Target, a lysozyme inhibitor LprI-like N-terminal domain-containing protein from an unclassified Caulobacter (possibly one domain of it): MEQVQCFAGSRVAEDARLNRVYKALMARLKPAQRLALRDEQRAWIKDRDAACLPYYDETQYGQQGKVDGEECIIDRTILRANALARIGRR

Starting binder, a nanobody: EVQLQASGGGLVQPGGSLRLSCAASGIISSIFEMSWYRQAPGKQREVVATIVNAGLILYQDSVEGRFTISRDMAKNTVYLQMNSLKPEDTAVYFCNAVRIVRGEHEYWGQGTQVTVSS

The site lay mainly on two helical stretches of the target, Q33 to E40 and L79 to I87, flanked by loop residues L29, K30 and R90. Numbering is sequential along each chain, without an antibody scheme. All structures and outcomes here were computed, and none was measured in a laboratory.

## Variant 1

The first mutation was N to G at position 53, in the binder's CDR2, where asparagine had packed against and hydrogen-bonded to target E40. The change was expected to enhance affinity, making this the current lead. G53 hardly reached E40, but the backbone of binder A54 gained a hydrogen bond to it. Flexible glycine probably let the loop present its main chain to the carboxylate.

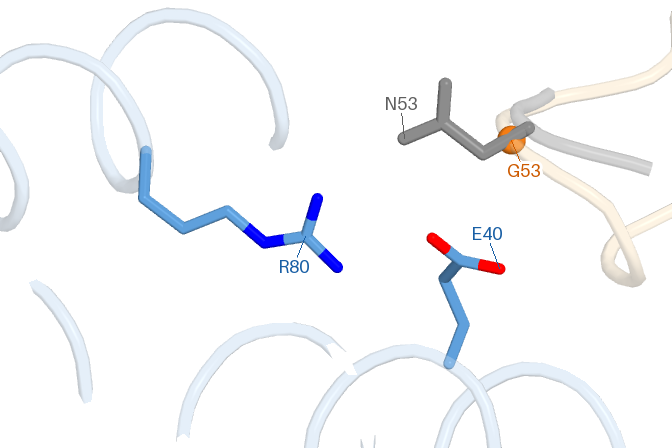
Position 53, N to G, near target E40 and R80, with the old side chain gray, the new one orange and target residues blue. In every panel, a dashed line is a polar contact in that particular model; the text counts only contacts that most of the models share.

## Variant 2

Three mutations came together: V to F at position 52, G to T at position 55 and E to Q at position 104. V52 had rested on target I87, G55 had grazed A36 and E40, and E104 in CDR3 had brushed N82 and R86. Predicted affinity rose, and all three were carried forward.

F52 spread across target R80, A83, L84 and I87, while T55 hydrogen-bonded to E40 through backbone and side chain. Q104 only skimmed N82. Greater nonpolar burial and better pairing of E40 were plausible causes, though the credit could not be divided.

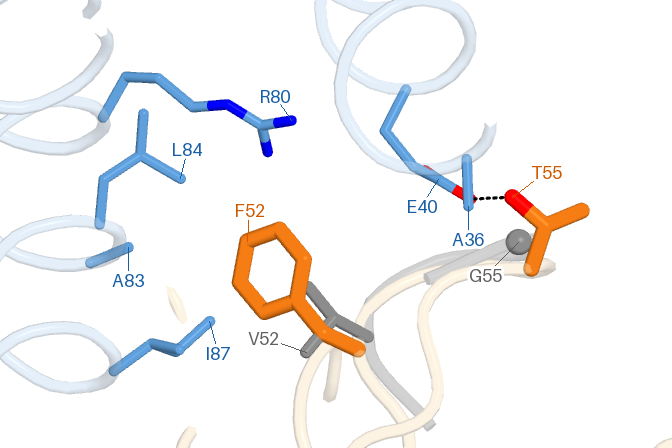
V to F at position 52 and G to T at position 55, with target E40, R80, A83, L84 and I87.

## Variant 3

L to G at position 56 was paired with G to Y at position 103. L56 had covered target Q33, A36 and L37, whereas G103 had no stable contact. The pair was expected to reduce affinity sharply and was dropped. G56 only grazed Q33, Y103 only grazed L79, and binder F52 lost its packing on R80 and A83. Removing leucine's nonpolar bulk was the likelier cause.

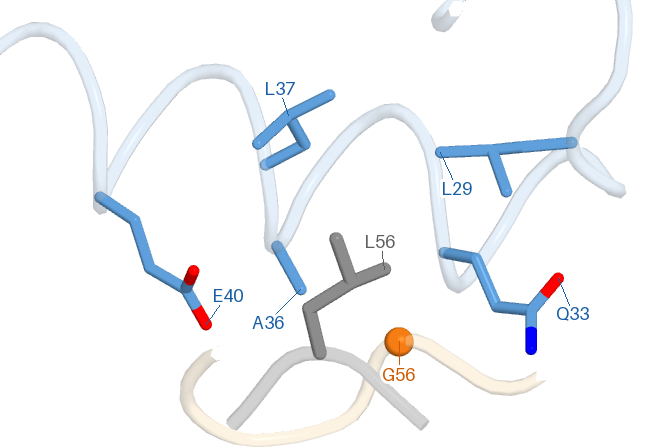
L to G at position 56, beside target Q33, A36 and L37.

## Variant 4

Q to L at position 104 replaced a side chain in faint contact with target N82. Affinity was expected to stay about the same, so the current lead stood. L104 packed on N82 and A83, while binder T50 stopped packing on R90; the gain and loss may have cancelled.

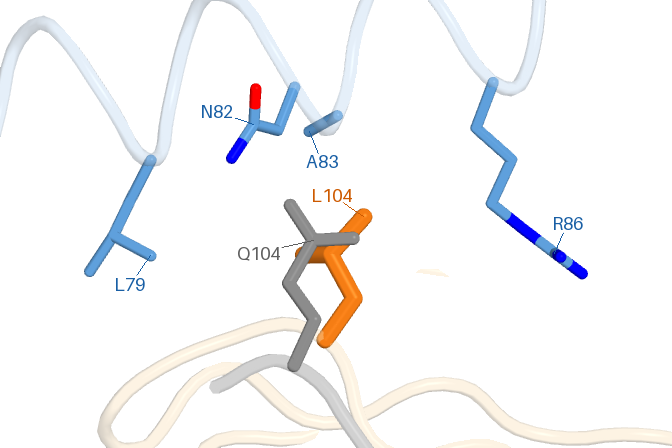
Q to L at position 104, near target N82 and A83.

## Variant 5

Next came I to T at position 57, whose backbone hydrogen-bonded to target Q33. A large drop in affinity was predicted, and isoleucine stayed. The backbone bond survived, but binder S35 and Y37 lost hydrogen bonds to target R90. The local contacts did not explain this; isoleucine may have supported the binder's own structure.

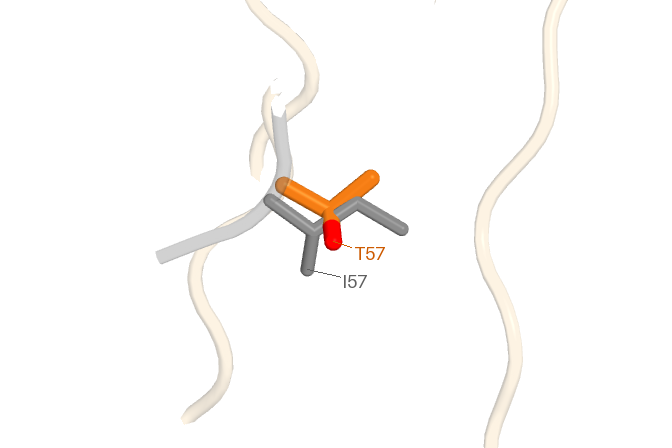
I to T at position 57, with no target residue close enough to draw.

## Variant 6

In CDR1, F to L at position 32 changed a residue that by now had no steady hold on the target. This was expected to enhance affinity and gave a new current lead. L32 lightly touched target R80 and A83, while binder E33, S35 and T50 each lost a contact with R86 or R90. The contacts offered no clear reason, though a smaller residue may have fitted better alongside F52.

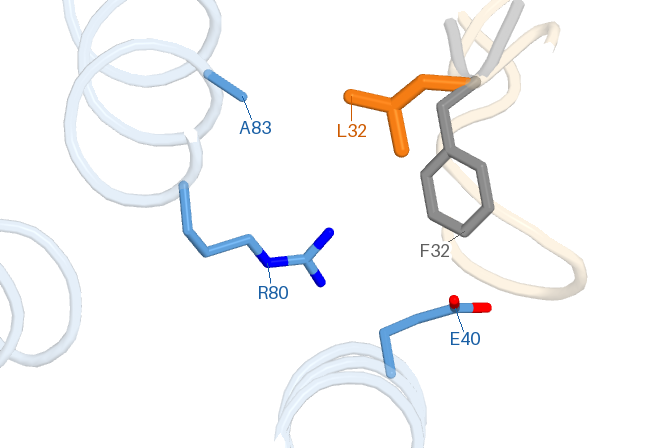
F to L at position 32, near target R80 and A83.

## Variant 7

R to I at position 102 altered a CDR3 residue with no lasting target contact. Predicted affinity was essentially unchanged, and the mutation was not kept. I102 just reached target L79, and binder E33 and T50 gained packing on I87 and R90. The position seemed peripheral.

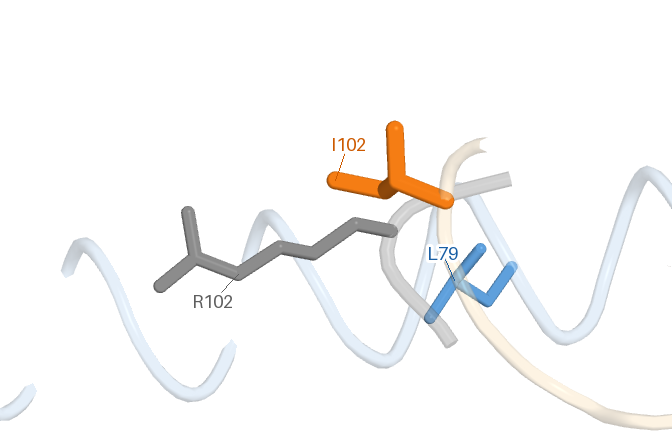
R to I at position 102, near target L79, with the old binder laid onto the new pose.

## Variant 8

L to F at position 58 enlarged a side chain that lay against target I87. The variant was expected to reduce affinity and was set aside. F58 reached L29 and Q33 as well as I87, but binder Y37 lost its hydrogen bonds to R86 and R90, and V47 its packing on R90. The ring may have nudged the framework away from these arginines.

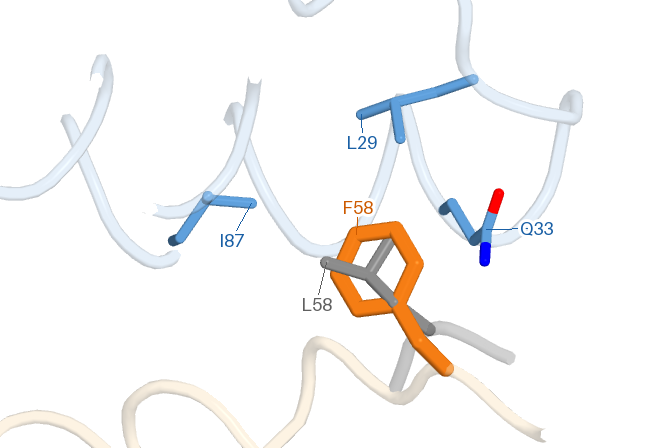
L to F at position 58, with target L29, Q33 and I87.

## Variant 9

I to R at position 100 changed the CDR3 residue packed against target L79. Expected affinity fell steeply, so I100 remained. R100 found no stable partner. It gave up a hydrophobic contact and brought positive charge near target R86, and either could have hurt.

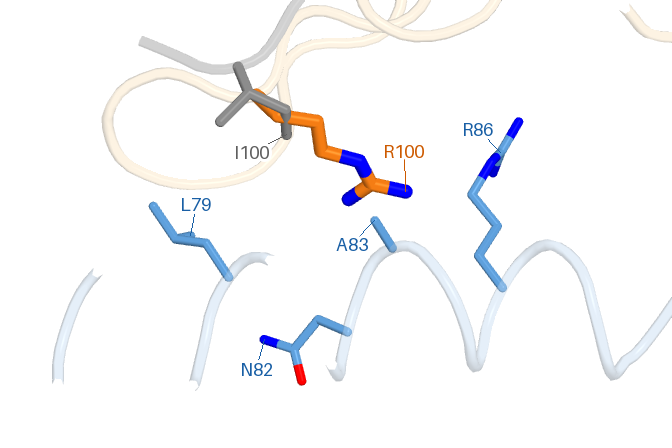
I to R at position 100, near target L79 and R86.

## Variant 10

This variant combined F to S at position 52 with G to I at position 53. F52 had covered target R80, A83, L84 and I87, and G53 had skimmed E40. The combination was expected to reduce affinity greatly and was discarded. No reliable binding pose emerged. Serine probably left the patch uncovered, and branched isoleucine may have strained the loop.

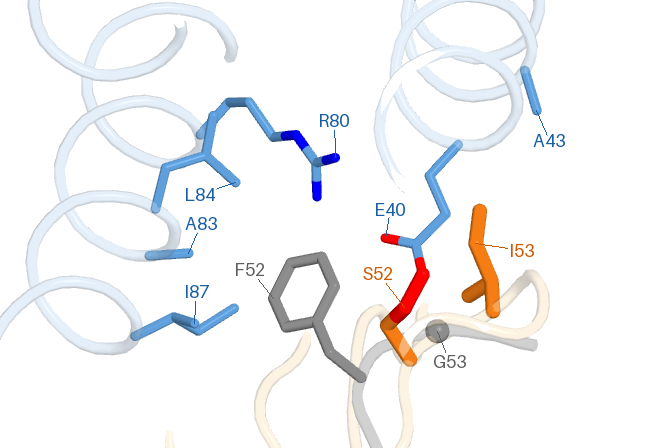
F to S at position 52 and G to I at position 53, with target E40, R80, A83, L84 and I87.

## Variant 11

The mutations were L to I at position 32, F to L at position 52 and L to M at position 56. L32 had grazed target R80 and A83, F52 had covered its usual patch, and L56 had lain on Q33, A36 and L37. Much weaker binding was predicted, and the current lead held. The complex could not be modelled with confidence. All three residues remained nonpolar, suggesting that shape mattered, though no single mutation could be blamed.

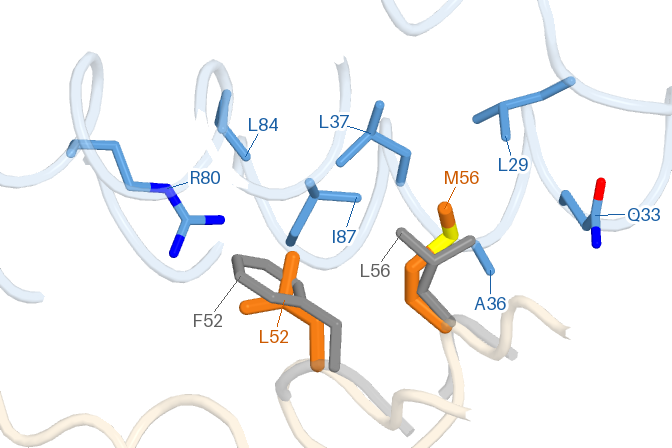
L to M at position 56 and F to L at position 52, with target Q33, A36, L37, L84 and I87.

## Variant 12

L to I at position 32 was now joined by T to L at position 50. L32 had lightly touched target R80 and A83, and T50 had hydrogen-bonded to R90. Together they were expected to enhance affinity, and both entered the current lead. I32 grazed R80 and L50 grazed R90, while binder L58 gained packing on L29 and Q33. A slight reseating of CDR2 may have outweighed the lost hydrogen bond.

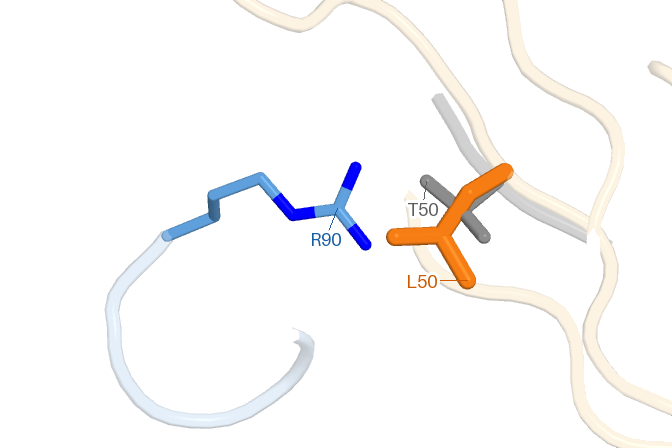
T to L at position 50, beside target R90.

## Variant 13

F to V at position 52 restored the starting residue in place of the ring on target R80, A83, L84 and I87. This alone was expected to reduce affinity severely, so F52 stayed. No dependable pose remained. Valine had been tolerated at the start, so the remodelled interface had apparently come to rely on the ring.

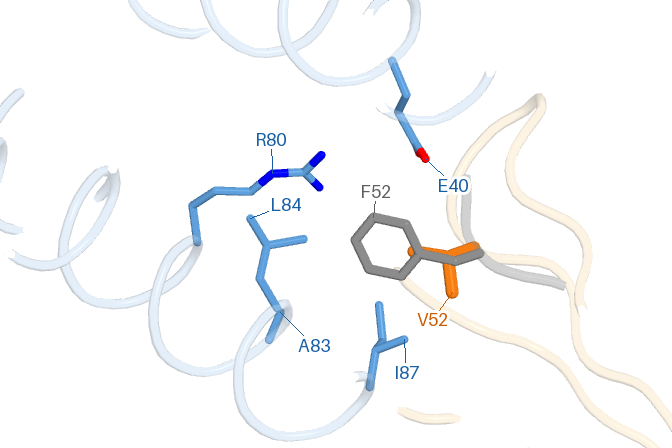
F to V at position 52, with target R80, A83, L84 and I87.

## Variant 14

S to G at position 35, F to S at position 52 and V to Q at position 98 were made together. S35 had brushed target R90, F52 had covered the patch around L84, and V98 had packed on R86. Predicted affinity dropped heavily, and none was retained. The binder's placement became uncertain. Losing F52 could have sufficed, leaving the other two mutations unjudged.

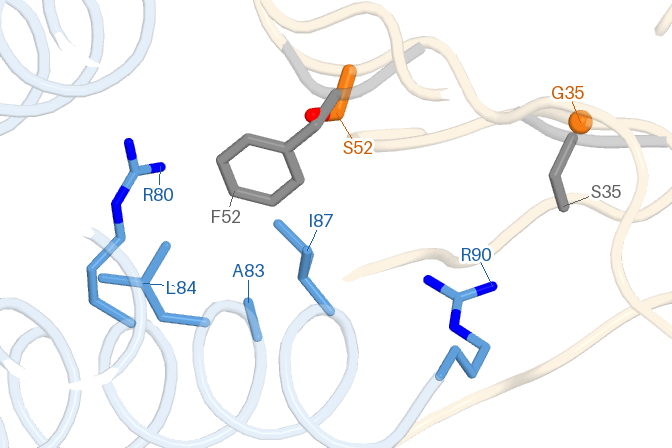
F to S at position 52 and S to G at position 35, with target A83, L84, I87 and R90.

## Variant 15

Within CDR3, V to F at position 98 accompanied G to M at position 103. V98 had rested on target R86, and G103 had skimmed L79. No real change in affinity was expected, and the current lead was kept. F98 packed on A83 and R86, M103 had no steady contact, and binder Q104 gained contacts with L79 and N82. There seemed to be room for bulk here, but little reward.

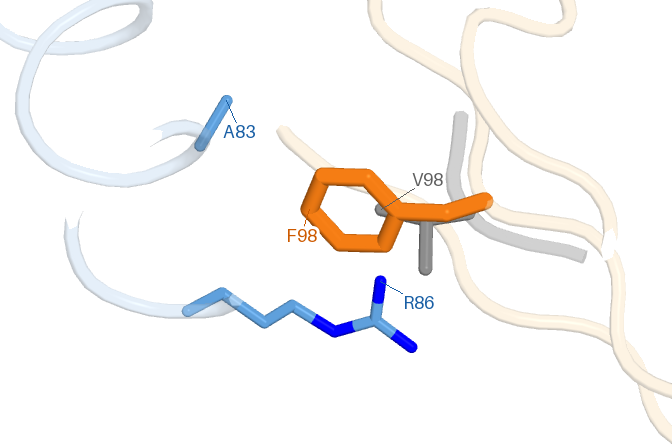
V to F at position 98, with target A83 and R86.

## Variant 16

This variant carried I to Y at position 32, F to E at position 52 and G to L at position 53. I32 and G53 had grazed target R80 and E40 respectively, and F52 had packed around L84. The set was expected to reduce affinity drastically and was abandoned. No convincing pose was found. A carboxylate on a largely nonpolar patch near target E40 was a likely liability, though the other mutations may have contributed.

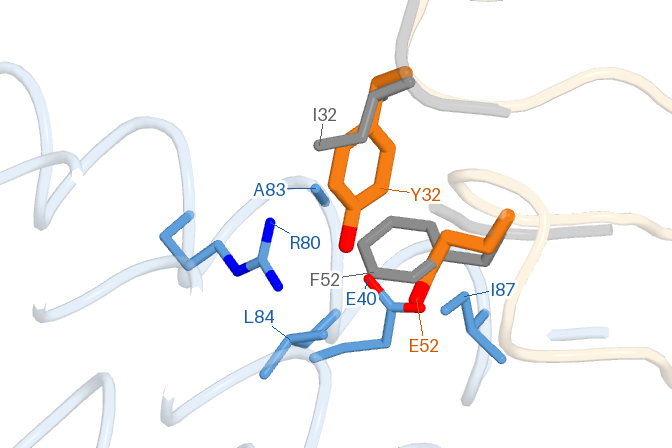
F to E at position 52 and I to Y at position 32, with target E40, R80, L84 and I87.

## Variant 17

G to N at position 53 came with I to L at position 57. The old residues had lightly touched target E40 and Q33 respectively. A large loss of affinity was predicted, and neither went forward. The model settled on no trustworthy arrangement. Both positions had been sensitive before, so either mutation could have disturbed CDR2.

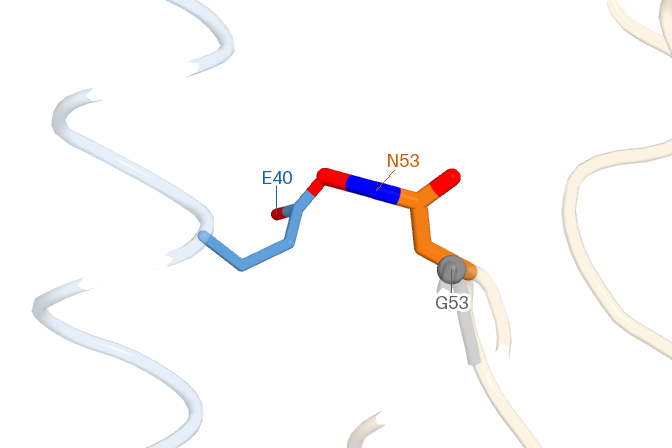
G to N at position 53, beside target E40.

## Variant 18

G to N at position 53 was combined with R to K at position 102. G53 had skimmed target E40, and R102 had skimmed L79. The pair was expected to reduce affinity markedly, leaving the current lead in place. N53 regained its packing and hydrogen bond with E40, but binder A54 and T55 lost their backbone bonds to it, and L56 slipped off A36. K102 had no steady contact. Asparagine was the likelier cause, apparently trading main-chain pairing for a side-chain bond.

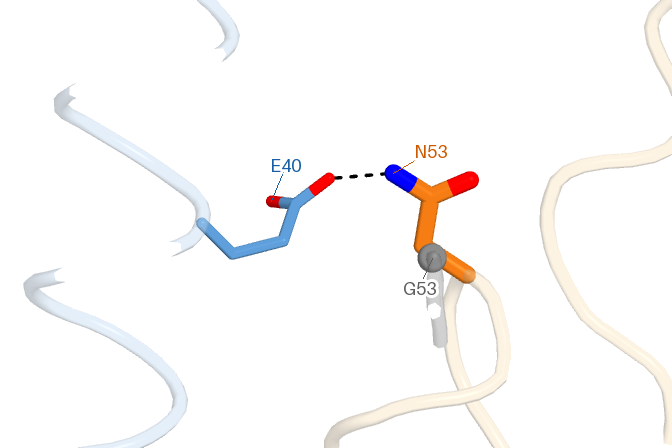
G to N at position 53, with target E40.

## The final design and its site

The best design overall was variant 12: EVQLQASGGGLVQPGGSLRLSCAASGIISSIIEMSWYRQAPGKQREVVALIFGATLILYQDSVEGRFTISRDMAKNTVYLQMNSLKPEDTAVYFCNAVRIVRGQHEYWGQGTQVTVSS

It differed from the start at I32, L50, F52, G53, T55 and Q104. Its interface was modelled with confidence, and its predicted affinity was far higher.

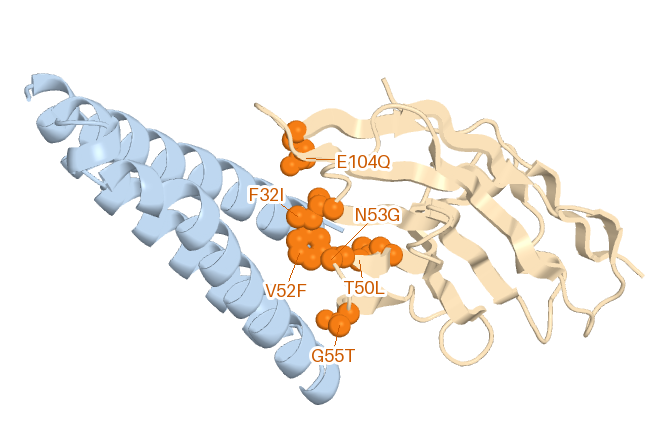
The final complex, target pale blue and binder pale orange, with side chains that differ from the start as orange spheres.

The predictions favored an interface centered on CDR2. Phenylalanine at binder position 52 covered target R80, A83, L84 and I87, while glycine at 53 seemed to let A54 and T55 hydrogen-bond to E40. Aliphatic residues completed the surface: L56 on target Q33, A36 and L37, L58 on L29 and Q33, and I100 on L79, with I57 apparently in support. Aliphatic side chains also suited binder positions 32 and 50.

The target's basic residues were met by acidic and polar partners, present throughout and never mutated: binder E33 and Y37 at R86 and R90, E106 at R86, and E64 at K30. Binder V47 and V98 packed on R90 and R86.

The predictions argued against replacing F52 with smaller or charged residues, adding a side chain at 53, stripping L56, putting threonine at 57, enlarging L58 or placing arginine at 100. Extra nonpolar contact at binder positions 98, 102 and 104 brought no clear predicted gain.